# Minibinder design against a bacterial lactoylglutathione lyase

This site on a bacterial lactoylglutathione lyase asks a binder to cover nonpolar surface while accommodating the charges around it. It is mostly helical, with alanine, threonine, tyrosine and leucine lying among acidic and basic side chains, and any polar group that the binder buries needs a partner to replace the water it loses. Nothing here is measured in a lab: every structure and every outcome is a computed prediction.

Target sequence: MKLEHVAIWTTDLERLKAYYTTYFLGVPNQKYTNPNTLFQSYFLTFGSGARLELMSKPEIPVNNNDTIDRQHLGIIHLAFGVPTKADVDQMALKLQTAGFKILRGPRITGDGYYEFETLDPDNNRIEVTTLA

Starting 90-residue minibinder: SYMSALEQLKRIRKLLEEDEDPESLRYSAAGAYAVYILEEGGGDGPKVKRLKKLVKKLKKAKDEKEIKKIVKQIIDLLDEIIKELEEAEQ

A model of the two together, with the target as the first chain:
Amino acid sequence: MKLEHVAIWTTDLERLKAYYTTYFLGVPNQKYTNPNTLFQSYFLTFGSGARLELMSKPEIPVNNNDTIDRQHLGIIHLAFGVPTKADVDQMALKLQTAGFKILRGPRITGDGYYEFETLDPDNNRIEVTTLA
Amino acid sequence: SYMSALEQLKRIRKLLEEDEDPESLRYSAAGAYAVYILEEGGGDGPKVKRLKKLVKKLKKAKDEKEIKKIVKQIIDLLDEIIKELEEAEQ
Repeated sequence: MKLEHVAIWTTDLERLKAYYTTYFLGVPNQKYTNPNTLFQSYFLTFGSGARLELMSKPEIPVNNNDTIDRQHLGIIHLAFGVPTKADVDQMALKLQTAGFKILRGPRITGDGYYEFETLDPDNNRIEVTTLA
Repeated sequence: SYMSALEQLKRIRKLLEEDEDPESLRYSAAGAYAVYILEEGGGDGPKVKRLKKLVKKLKKAKDEKEIKKIVKQIIDLLDEIIKELEEAEQ
């Protein structure tokens, strides 16, 4: 058994697809559109591992959870593994240079990882991590 | 790194060529600038400065015709940058 994918709703499908393809080197498939419901989706692949499904549909309610100051029960973040500490640093600098905030790190965690945390354009939490 | 600046810029160049959504184009263009300035070790070069200006103009542009013009200018500049990086790798 493998975790095949995780799915997220977005109000701006092309913006979120551009974020993960540009900065996280995701490879998108062809956009799917259901002409009756106007549901649209992309699947993004990241080398090996689970895929990320991005979904949009008219009138999906906005998420009222605070992902910045106060976390809630449920799915908290996505974590992307990179080979080296230098790769973690380069990713953080790339995102900062492009105008995205780094919430915390890069730093060594208590459980022996080197990582930083950020938000995607929809305020989903992201970790970029490697073994320290 | 697990992907070179050259490979990243080629991917972003393709995204800019294929995408028509203004916000997607702004994200891809900002990514091209971030990759290139880090590869060049800072903001001193004329192409780094030119790319920064074009990316900034794209963020402000609202008219479809103006956006297409700026994106074409960014793609043309990326083609110059990609050629230089390819020659440096020989």

Each design mutates the binder and is compared with the incumbent, the best design so far, which at first is the starting sequence.

Design 1. Gly31→Trp alters a residue in the binder's second helix whose backbone hydrogen-bonds to target Tyr23. Should this mutation be made, recognition of the target is predicted to deteriorate sharply. No reliable bound structure emerges. Glycine probably lets the helix lie close to the target, leaving little room for an indole ring. The mutation is dropped.

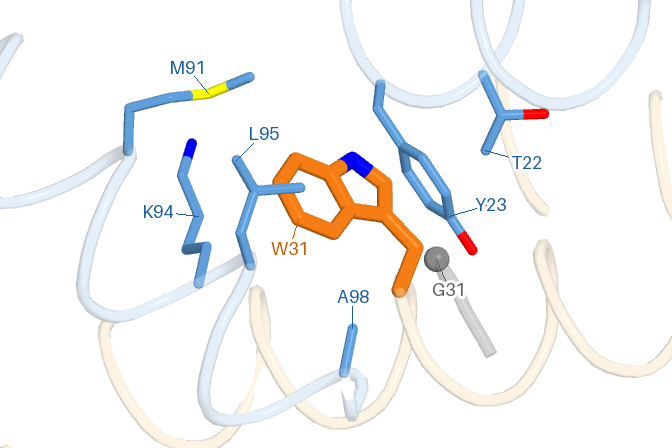
Gly31→Trp near target Thr22, Tyr23, Met91 and Lys94, with the old side chain gray, the new one orange and target residues blue. Dashes in these pictures mark polar contacts in a single prediction; the text goes by what most predictions agree on, which may be fewer bonds.

Design 2. Tyr27→Trp enlarges a second-helix residue that rests against target Arg15, Tyr19, Phe100 and Pro121 and hydrogen-bonds through its backbone to target Tyr23. The variant shows much poorer predicted binding and is discarded. Its position on the target is uncertain, but the fused rings may be too large for this hollow.

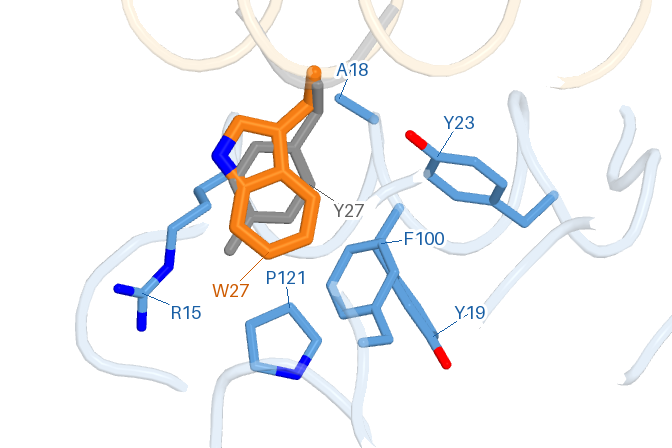
Tyr27→Trp among target Arg15, Tyr19, Tyr23, Phe100 and Pro121.

Design 3. Ile12→Val shortens a side chain in the first helix that leans on target Thr22. The outcome is a binder expected to be looser than the incumbent. Valine only grazes Thr22, suggesting that isoleucine's extra carbon is needed to span the gap. Binder Asp19 also moves away from the like charge of target Glu14, evidently without making up the loss. Ile12 stays.

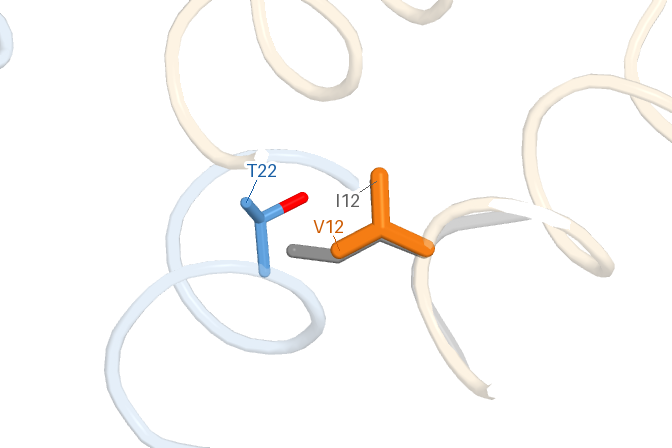
Ile12→Val beside target Thr22.

Design 4. In Leu15→Phe + Asp21→Tyr + Ala34→Gly + Ile37→Asn, the original leucine touches target Thr21, and the loop aspartate lies against target Glu14 and near target Asp12. The alanine nestles among target Lys94, Thr97 and Ala98, while the isoleucine brushes Thr97. Should all four be changed, recognition is predicted to deteriorate greatly. The complex cannot be modelled with confidence. Added bulk, lost nonpolar contact or a helix loosened by glycine could each contribute, and no single mutation can be blamed. All are dropped.

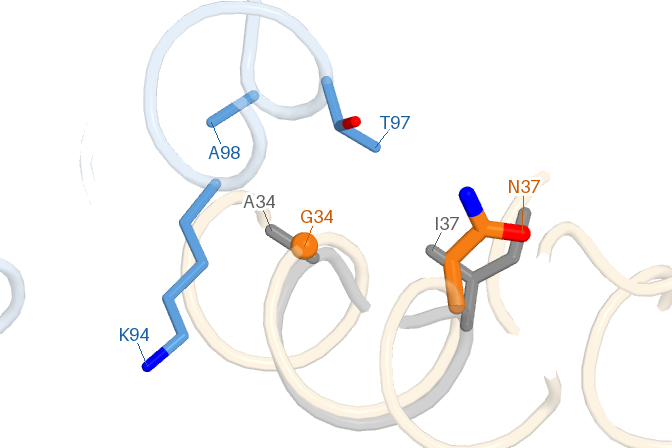
Ala34→Gly + Ile37→Asn facing target Lys94, Thr97 and Ala98.

Design 5. Arg11→His replaces a first-helix residue that touches target Leu25 and hydrogen-bonds to the backbone of target Leu25 and Gly26. The variant shows better predicted binding and becomes the incumbent. Histidine keeps the Leu25 contact and bonds to the backbone of target Thr21 and Gly26, while binder Gln8 now reaches Leu25 too. A compact ring may serve these backbone groups with less loss of freedom than a long, flexible arginine.

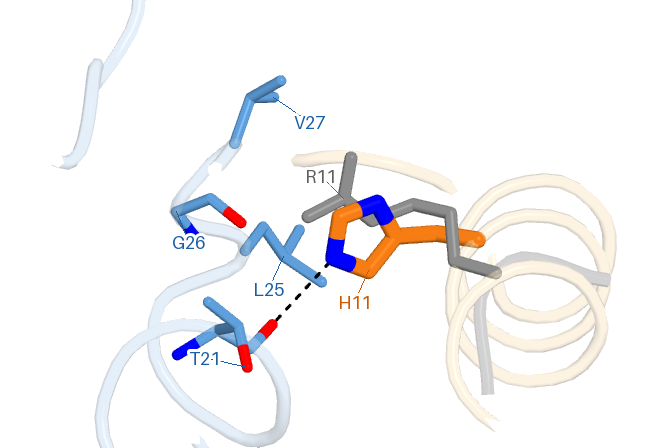
Arg11→His near target Thr21, Leu25, Gly26 and Val27.

Design 6. Leu38→Val trims a second-helix residue that lies against target Leu93 and Lys94. The resulting binder is expected to be looser than the incumbent. Valine touches the same residues, but binder His11 loses its bond to target Gly26. The shorter side chain, branched close to the backbone, may fill the space less well and suit the helix less. Leucine is retained.

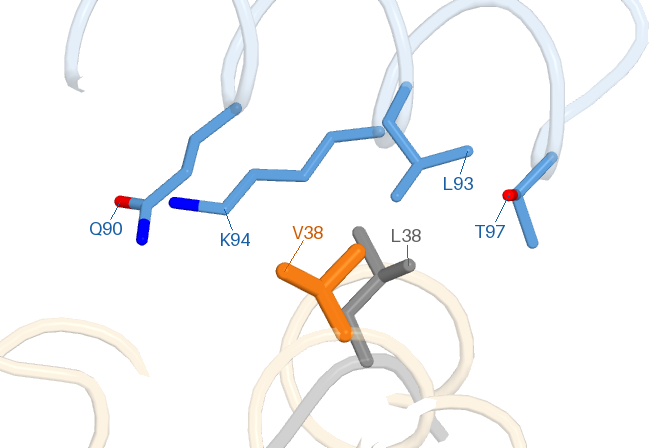
Leu38→Val beside target Gln90, Leu93, Lys94 and Thr97.

Design 7. Asp21→Arg reverses the charge of a binder loop residue resting against target Glu14. Should it be made, recognition is predicted to deteriorate severely. No dependable bound arrangement is found, and the contacts do not explain why, since a positive charge would seem to suit Glu14. One possibility is that aspartate helps shape the loop leading into the second helix. Asp21 stays.

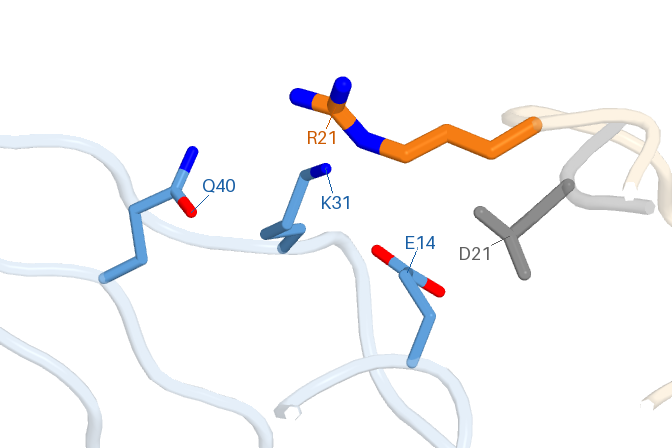
Asp21→Arg laid onto the earlier design's pose, with target Glu14, Lys31 and Gln40.

Design 8. Gln8→Phe replaces a first-helix amide that touches target Leu25 and hydrogen-bonds to target Lys94. The variant shows poorer predicted binding and is set aside. The ring contacts target Tyr23, Leu25 and Lys94 but cannot keep the hydrogen bond. Elsewhere, binder Ser24 gains a bond to target Lys17, and binder His11 loses its bond to target Gly26. The extra nonpolar contact apparently does not repay the polar contacts given up.

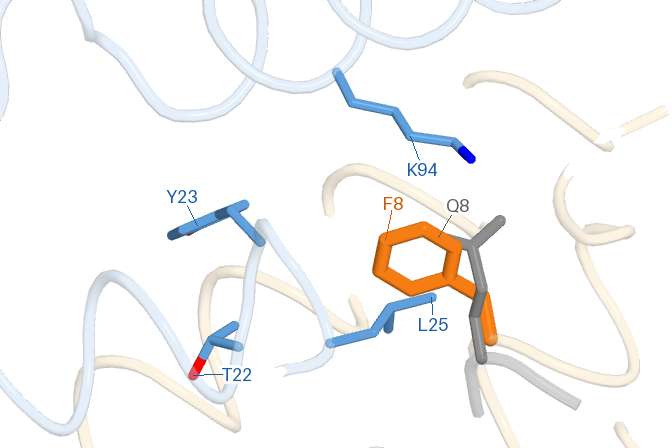
Gln8→Phe near target Thr22, Tyr23, Leu25 and Lys94.

Design 9. Tyr27→Phe removes the hydroxyl from the binder ring that sits among target Arg15, Ala18, Tyr19, Phe100 and Pro121. The outcome is a binder expected to be far looser than the incumbent, and it is not kept. The variant cannot be placed reliably. The contacts do not account for so large an effect, because tyrosine's hydrogen bond to target Tyr23 uses its backbone and not its hydroxyl.

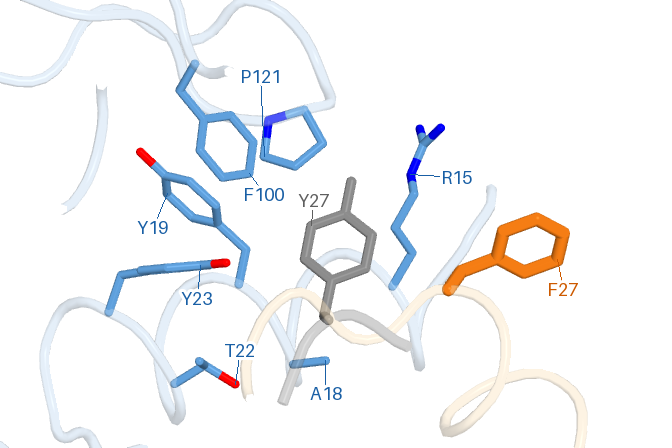
Tyr27→Phe laid onto the earlier design's pose, with target Arg15, Ala18, Tyr19, Tyr23, Phe100 and Pro121.

Design 10. Ser24→Ala acts near the start of the second helix, where the serine hydrogen-bonds to the backbone of target Glu14. Should this mutation be made, recognition is predicted to deteriorate steeply. No trustworthy complex results. Alanine has no hydroxyl, and this incumbent may depend on that bond to hold the end of the helix in place. Serine remains.

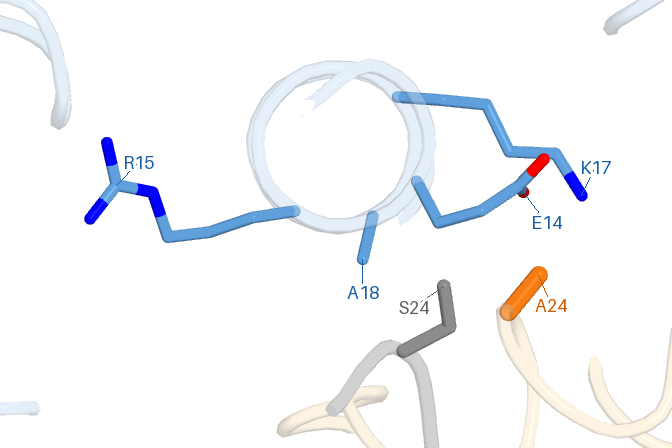
Ser24→Ala beside target Glu14, Arg15, Lys17 and Ala18.

Design 11. Ser24→Arg puts a long, positive side chain in place of the same serine, the partner of the target's Glu14 backbone. The variant shows much poorer predicted binding and is discarded. With no credible bound structure the cause is uncertain, but arginine may be too big for so close an approach, and target Arg15 and Lys17 carry the same charge.

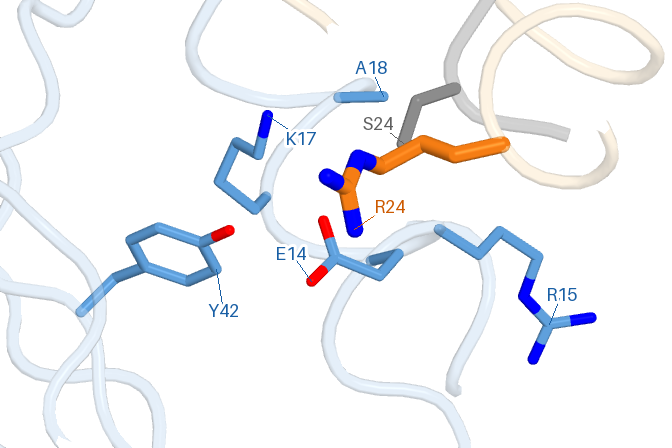
Ser24→Arg laid onto the earlier design's pose, with target Glu14, Arg15, Lys17, Ala18 and Tyr42.

Design 12. Tyr27→Ile puts a branched aliphatic side chain where the ring meets target Arg15, Ala18, Tyr19, Phe100 and Pro121. The result is a binder expected to be tighter than the incumbent, which it replaces. Isoleucine keeps the first three contacts and the backbone bond to target Tyr23, and now rests on Tyr23 in place of Phe100 and Pro121. The first helix adjusts too: binder Ile12 and Leu15 settle on target Thr22, binder Gln8 and His11 leave target Leu25, and His11 loses its bond to target Gly26. Binder Asp21 comes near the like charge of target Asp12. A compact nonpolar group may seat the binder better than any of the rings tried here.

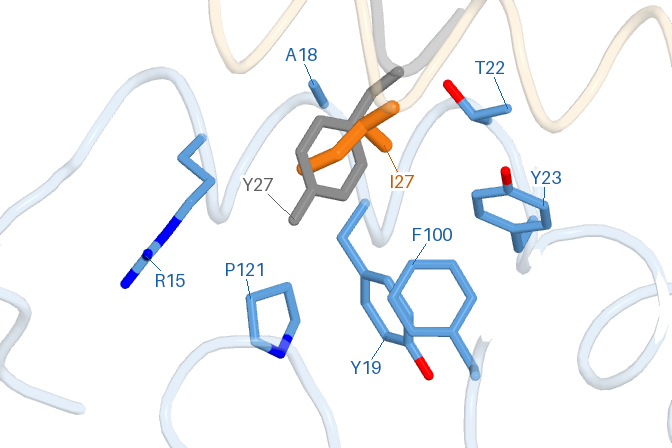
Tyr27→Ile among target Arg15, Ala18, Tyr19, Tyr23, Phe100 and Pro121.

Design 13. Ser24→Ala is now made alongside binder Ile27, where the serine hydrogen-bonds to the backbone of target Glu14 and Arg15. Should it be made in this setting, recognition is predicted to improve, and the mutation is carried forward. Alanine rests against Glu14. This reverses design 10, and the two backgrounds differ only at position 27, one helical turn away. Isoleucine may reseat the helix so that a small, helix-favoring methyl group is worth more than the hydroxyl.

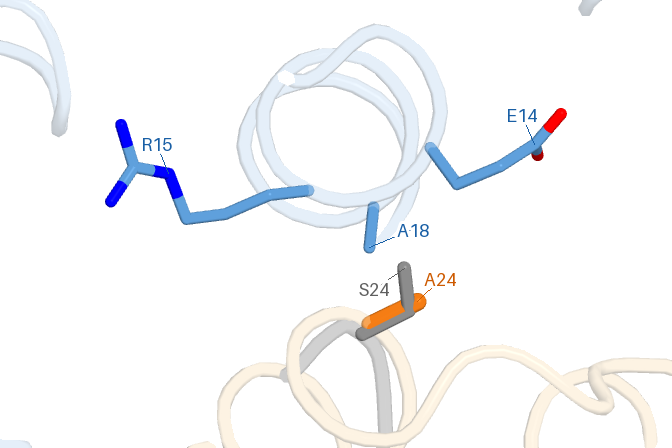
Ser24→Ala next to target Glu14, Arg15 and Ala18.

Design 14. Leu38→Val is applied to the new incumbent, whose leucine still lies against target Leu93 and Lys94. The variant shows poorer predicted binding and is dropped. Valine keeps both partners, and binder Ile37 gains contact with target Thr97. The agreement with design 6 suggests that leucine's length and shape matter in both backgrounds.

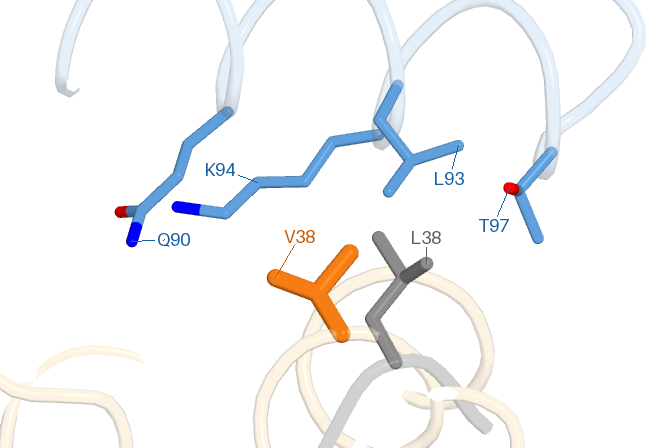
Leu38→Val facing target Gln90, Leu93, Lys94 and Thr97.

Design 15. In Gln8→Asn + Glu23→Tyr + Ala24→Arg + Ile27→Met, the glutamine bonds to target Lys94, the glutamate touches target Arg15 and the alanine touches target Glu14. The isoleucine sits among target Arg15, Ala18, Tyr19 and Tyr23. The outcome is a binder expected to be far looser than the incumbent, and none of the mutations is kept. Its placement is unresolved. Arginine at position 24 is a suspect after design 11, but its share cannot be separated from the others.

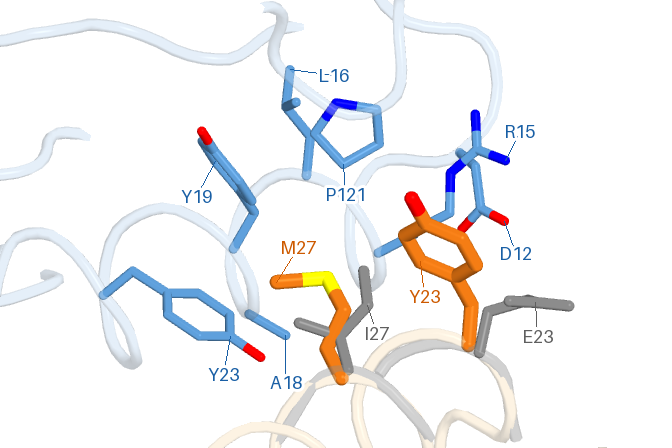
Ile27→Met + Glu23→Tyr laid onto the earlier design's pose, with target Asp12, Arg15, Ala18, Tyr19 and Tyr23.

Design 16. Leu38→Ala cuts the side chain that meets target Leu93 and Lys94 down to a methyl group. Should it be made, recognition is predicted to deteriorate. Alanine makes no lasting contact with the target. Since alanine suits helices well, this result and the valine results together point to lost nonpolar packing as the likely cost. Leu38 stays.

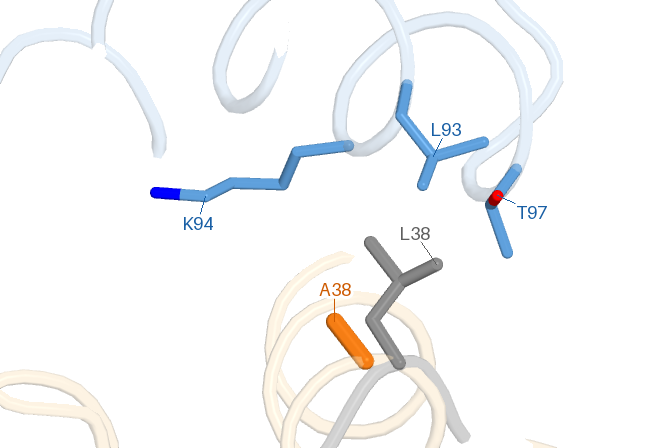
Leu38→Ala opposite target Leu93, Lys94 and Thr97.

Design 17. Ile27→Glu introduces a charge where the binder touches target Arg15, Ala18, Tyr19 and Tyr23. The variant shows poorer predicted binding and is not adopted. Glutamate touches Ala18 and Tyr23 and hydrogen-bonds to the latter, but loses Tyr19 and Arg15, forming no salt bridge. Binder Ile12 and Leu15 leave target Thr22, as binder Gln8 and His11 return to target Leu25 and binder Tyr2 reaches target Val82. The hydrogen bond probably cannot offset placing a carboxylate in largely nonpolar surroundings.

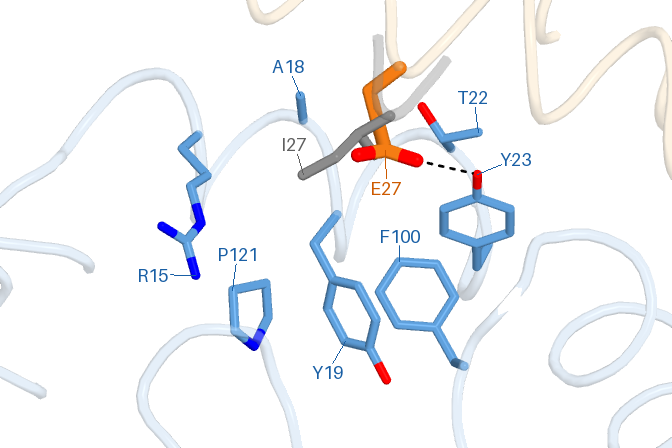
Ile27→Glu among target Arg15, Ala18, Tyr19, Tyr23 and Phe100.

Design 18. In Tyr2→Gln + Gln8→Asp + Ile12→Ser + Gly31→Trp, the original tyrosine lies on target Asp87 and Met91, and the glutamine bonds to target Lys94. The isoleucine touches target Thr22, and the glycine backbone bonds to target Tyr23. The resulting binder is expected to be far looser than the incumbent, and the set is discarded. Binder Asp8 forms a salt bridge with Lys94, and Trp31 contacts target Thr22, Tyr23, Met91, Lys94 and Leu95. However, binder Gln2 and Ser12 only skim their partners, binder Leu15 leaves target Thr21, and binder Ser28 loses its bond to Thr22. Tryptophan may wedge the surfaces apart, consistent with design 1, although the other mutations could contribute.

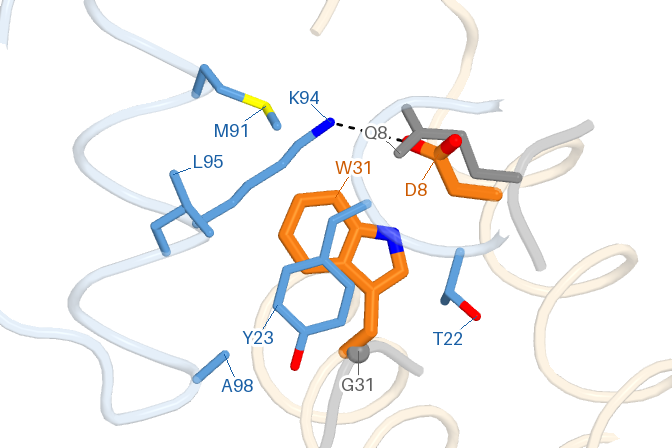
Gly31→Trp + Gln8→Asp near target Thr22, Tyr23, Met91, Lys94 and Leu95.

Design 19. Ser28→Ile + Ala30→Asp + Asp44→Lys + Val48→Ala changes a second-helix serine that hydrogen-bonds to target Thr22 and an alanine that touches target Ala98. The other two positions, in a loop and the third helix, have no persistent target contact. Should all four mutations be made, recognition is predicted to improve, and this design becomes the incumbent. Binder Ile28 gives up the hydrogen bond and rests on target Ala18, binder Asp30 still touches Ala98, and binder Ile37 gains target Thr97. Binder Lys44 and Ala48 stay clear of the target. Added nonpolar contact is a plausible reason, but the credit belongs to the set.

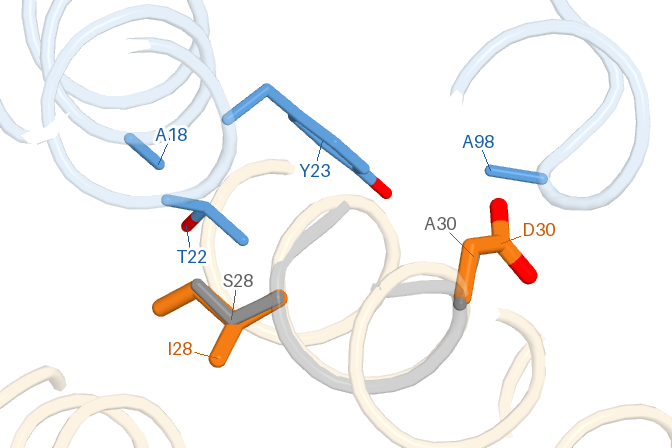
Ser28→Ile + Ala30→Asp with target Ala18, Thr22, Tyr23 and Ala98.

Design 19 is the best overall, with a confidently modelled interface and far better predicted binding than the start. It carries Arg11→His + Ser24→Ala + Tyr27→Ile + Ser28→Ile + Ala30→Asp + Asp44→Lys + Val48→Ala.

Final sequence: SYMSALEQLKHIRKLLEEDEDPEALRIIADGAYAVYILEEGGGKGPKAKRLKKLVKKLKKAKDEKEIKKIVKQIIDLLDEIIKELEEAEQ

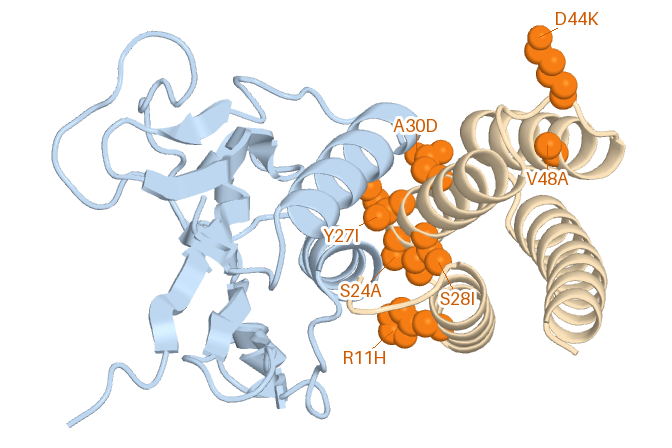
The final complex, with the target pale blue, the binder pale orange and the side chains that differ from the start as orange spheres.

Against this target, the predictions favor a closely seated second helix with small or aliphatic side chains at its center. Binder position 27 does best with isoleucine, among target Arg15, Ala18, Tyr19, Tyr23 and Phe100. Position 31 favors glycine over tryptophan beside target Tyr23, and position 38 needs the reach of leucine to cover target Leu93 and Lys94. Position 24 should be small: serine when position 27 is tyrosine, alanine when it is isoleucine. Binder Ile28 and Asp30 are supported only as part of a combination.

Along the first helix, the predictions favor glutamine at position 8 for target Lys94, histidine at 11 for the target backbone at Thr21, and isoleucine at 12 for target Thr22. They argue against phenylalanine at 8, arginine at 21 or 24, tryptophan, phenylalanine or glutamate at 27, and shorter side chains at 12 or 38. A nearby opposite charge or a longer set of contacts is no assurance of better predicted binding, and a mutation is worth retesting once a neighboring residue has changed.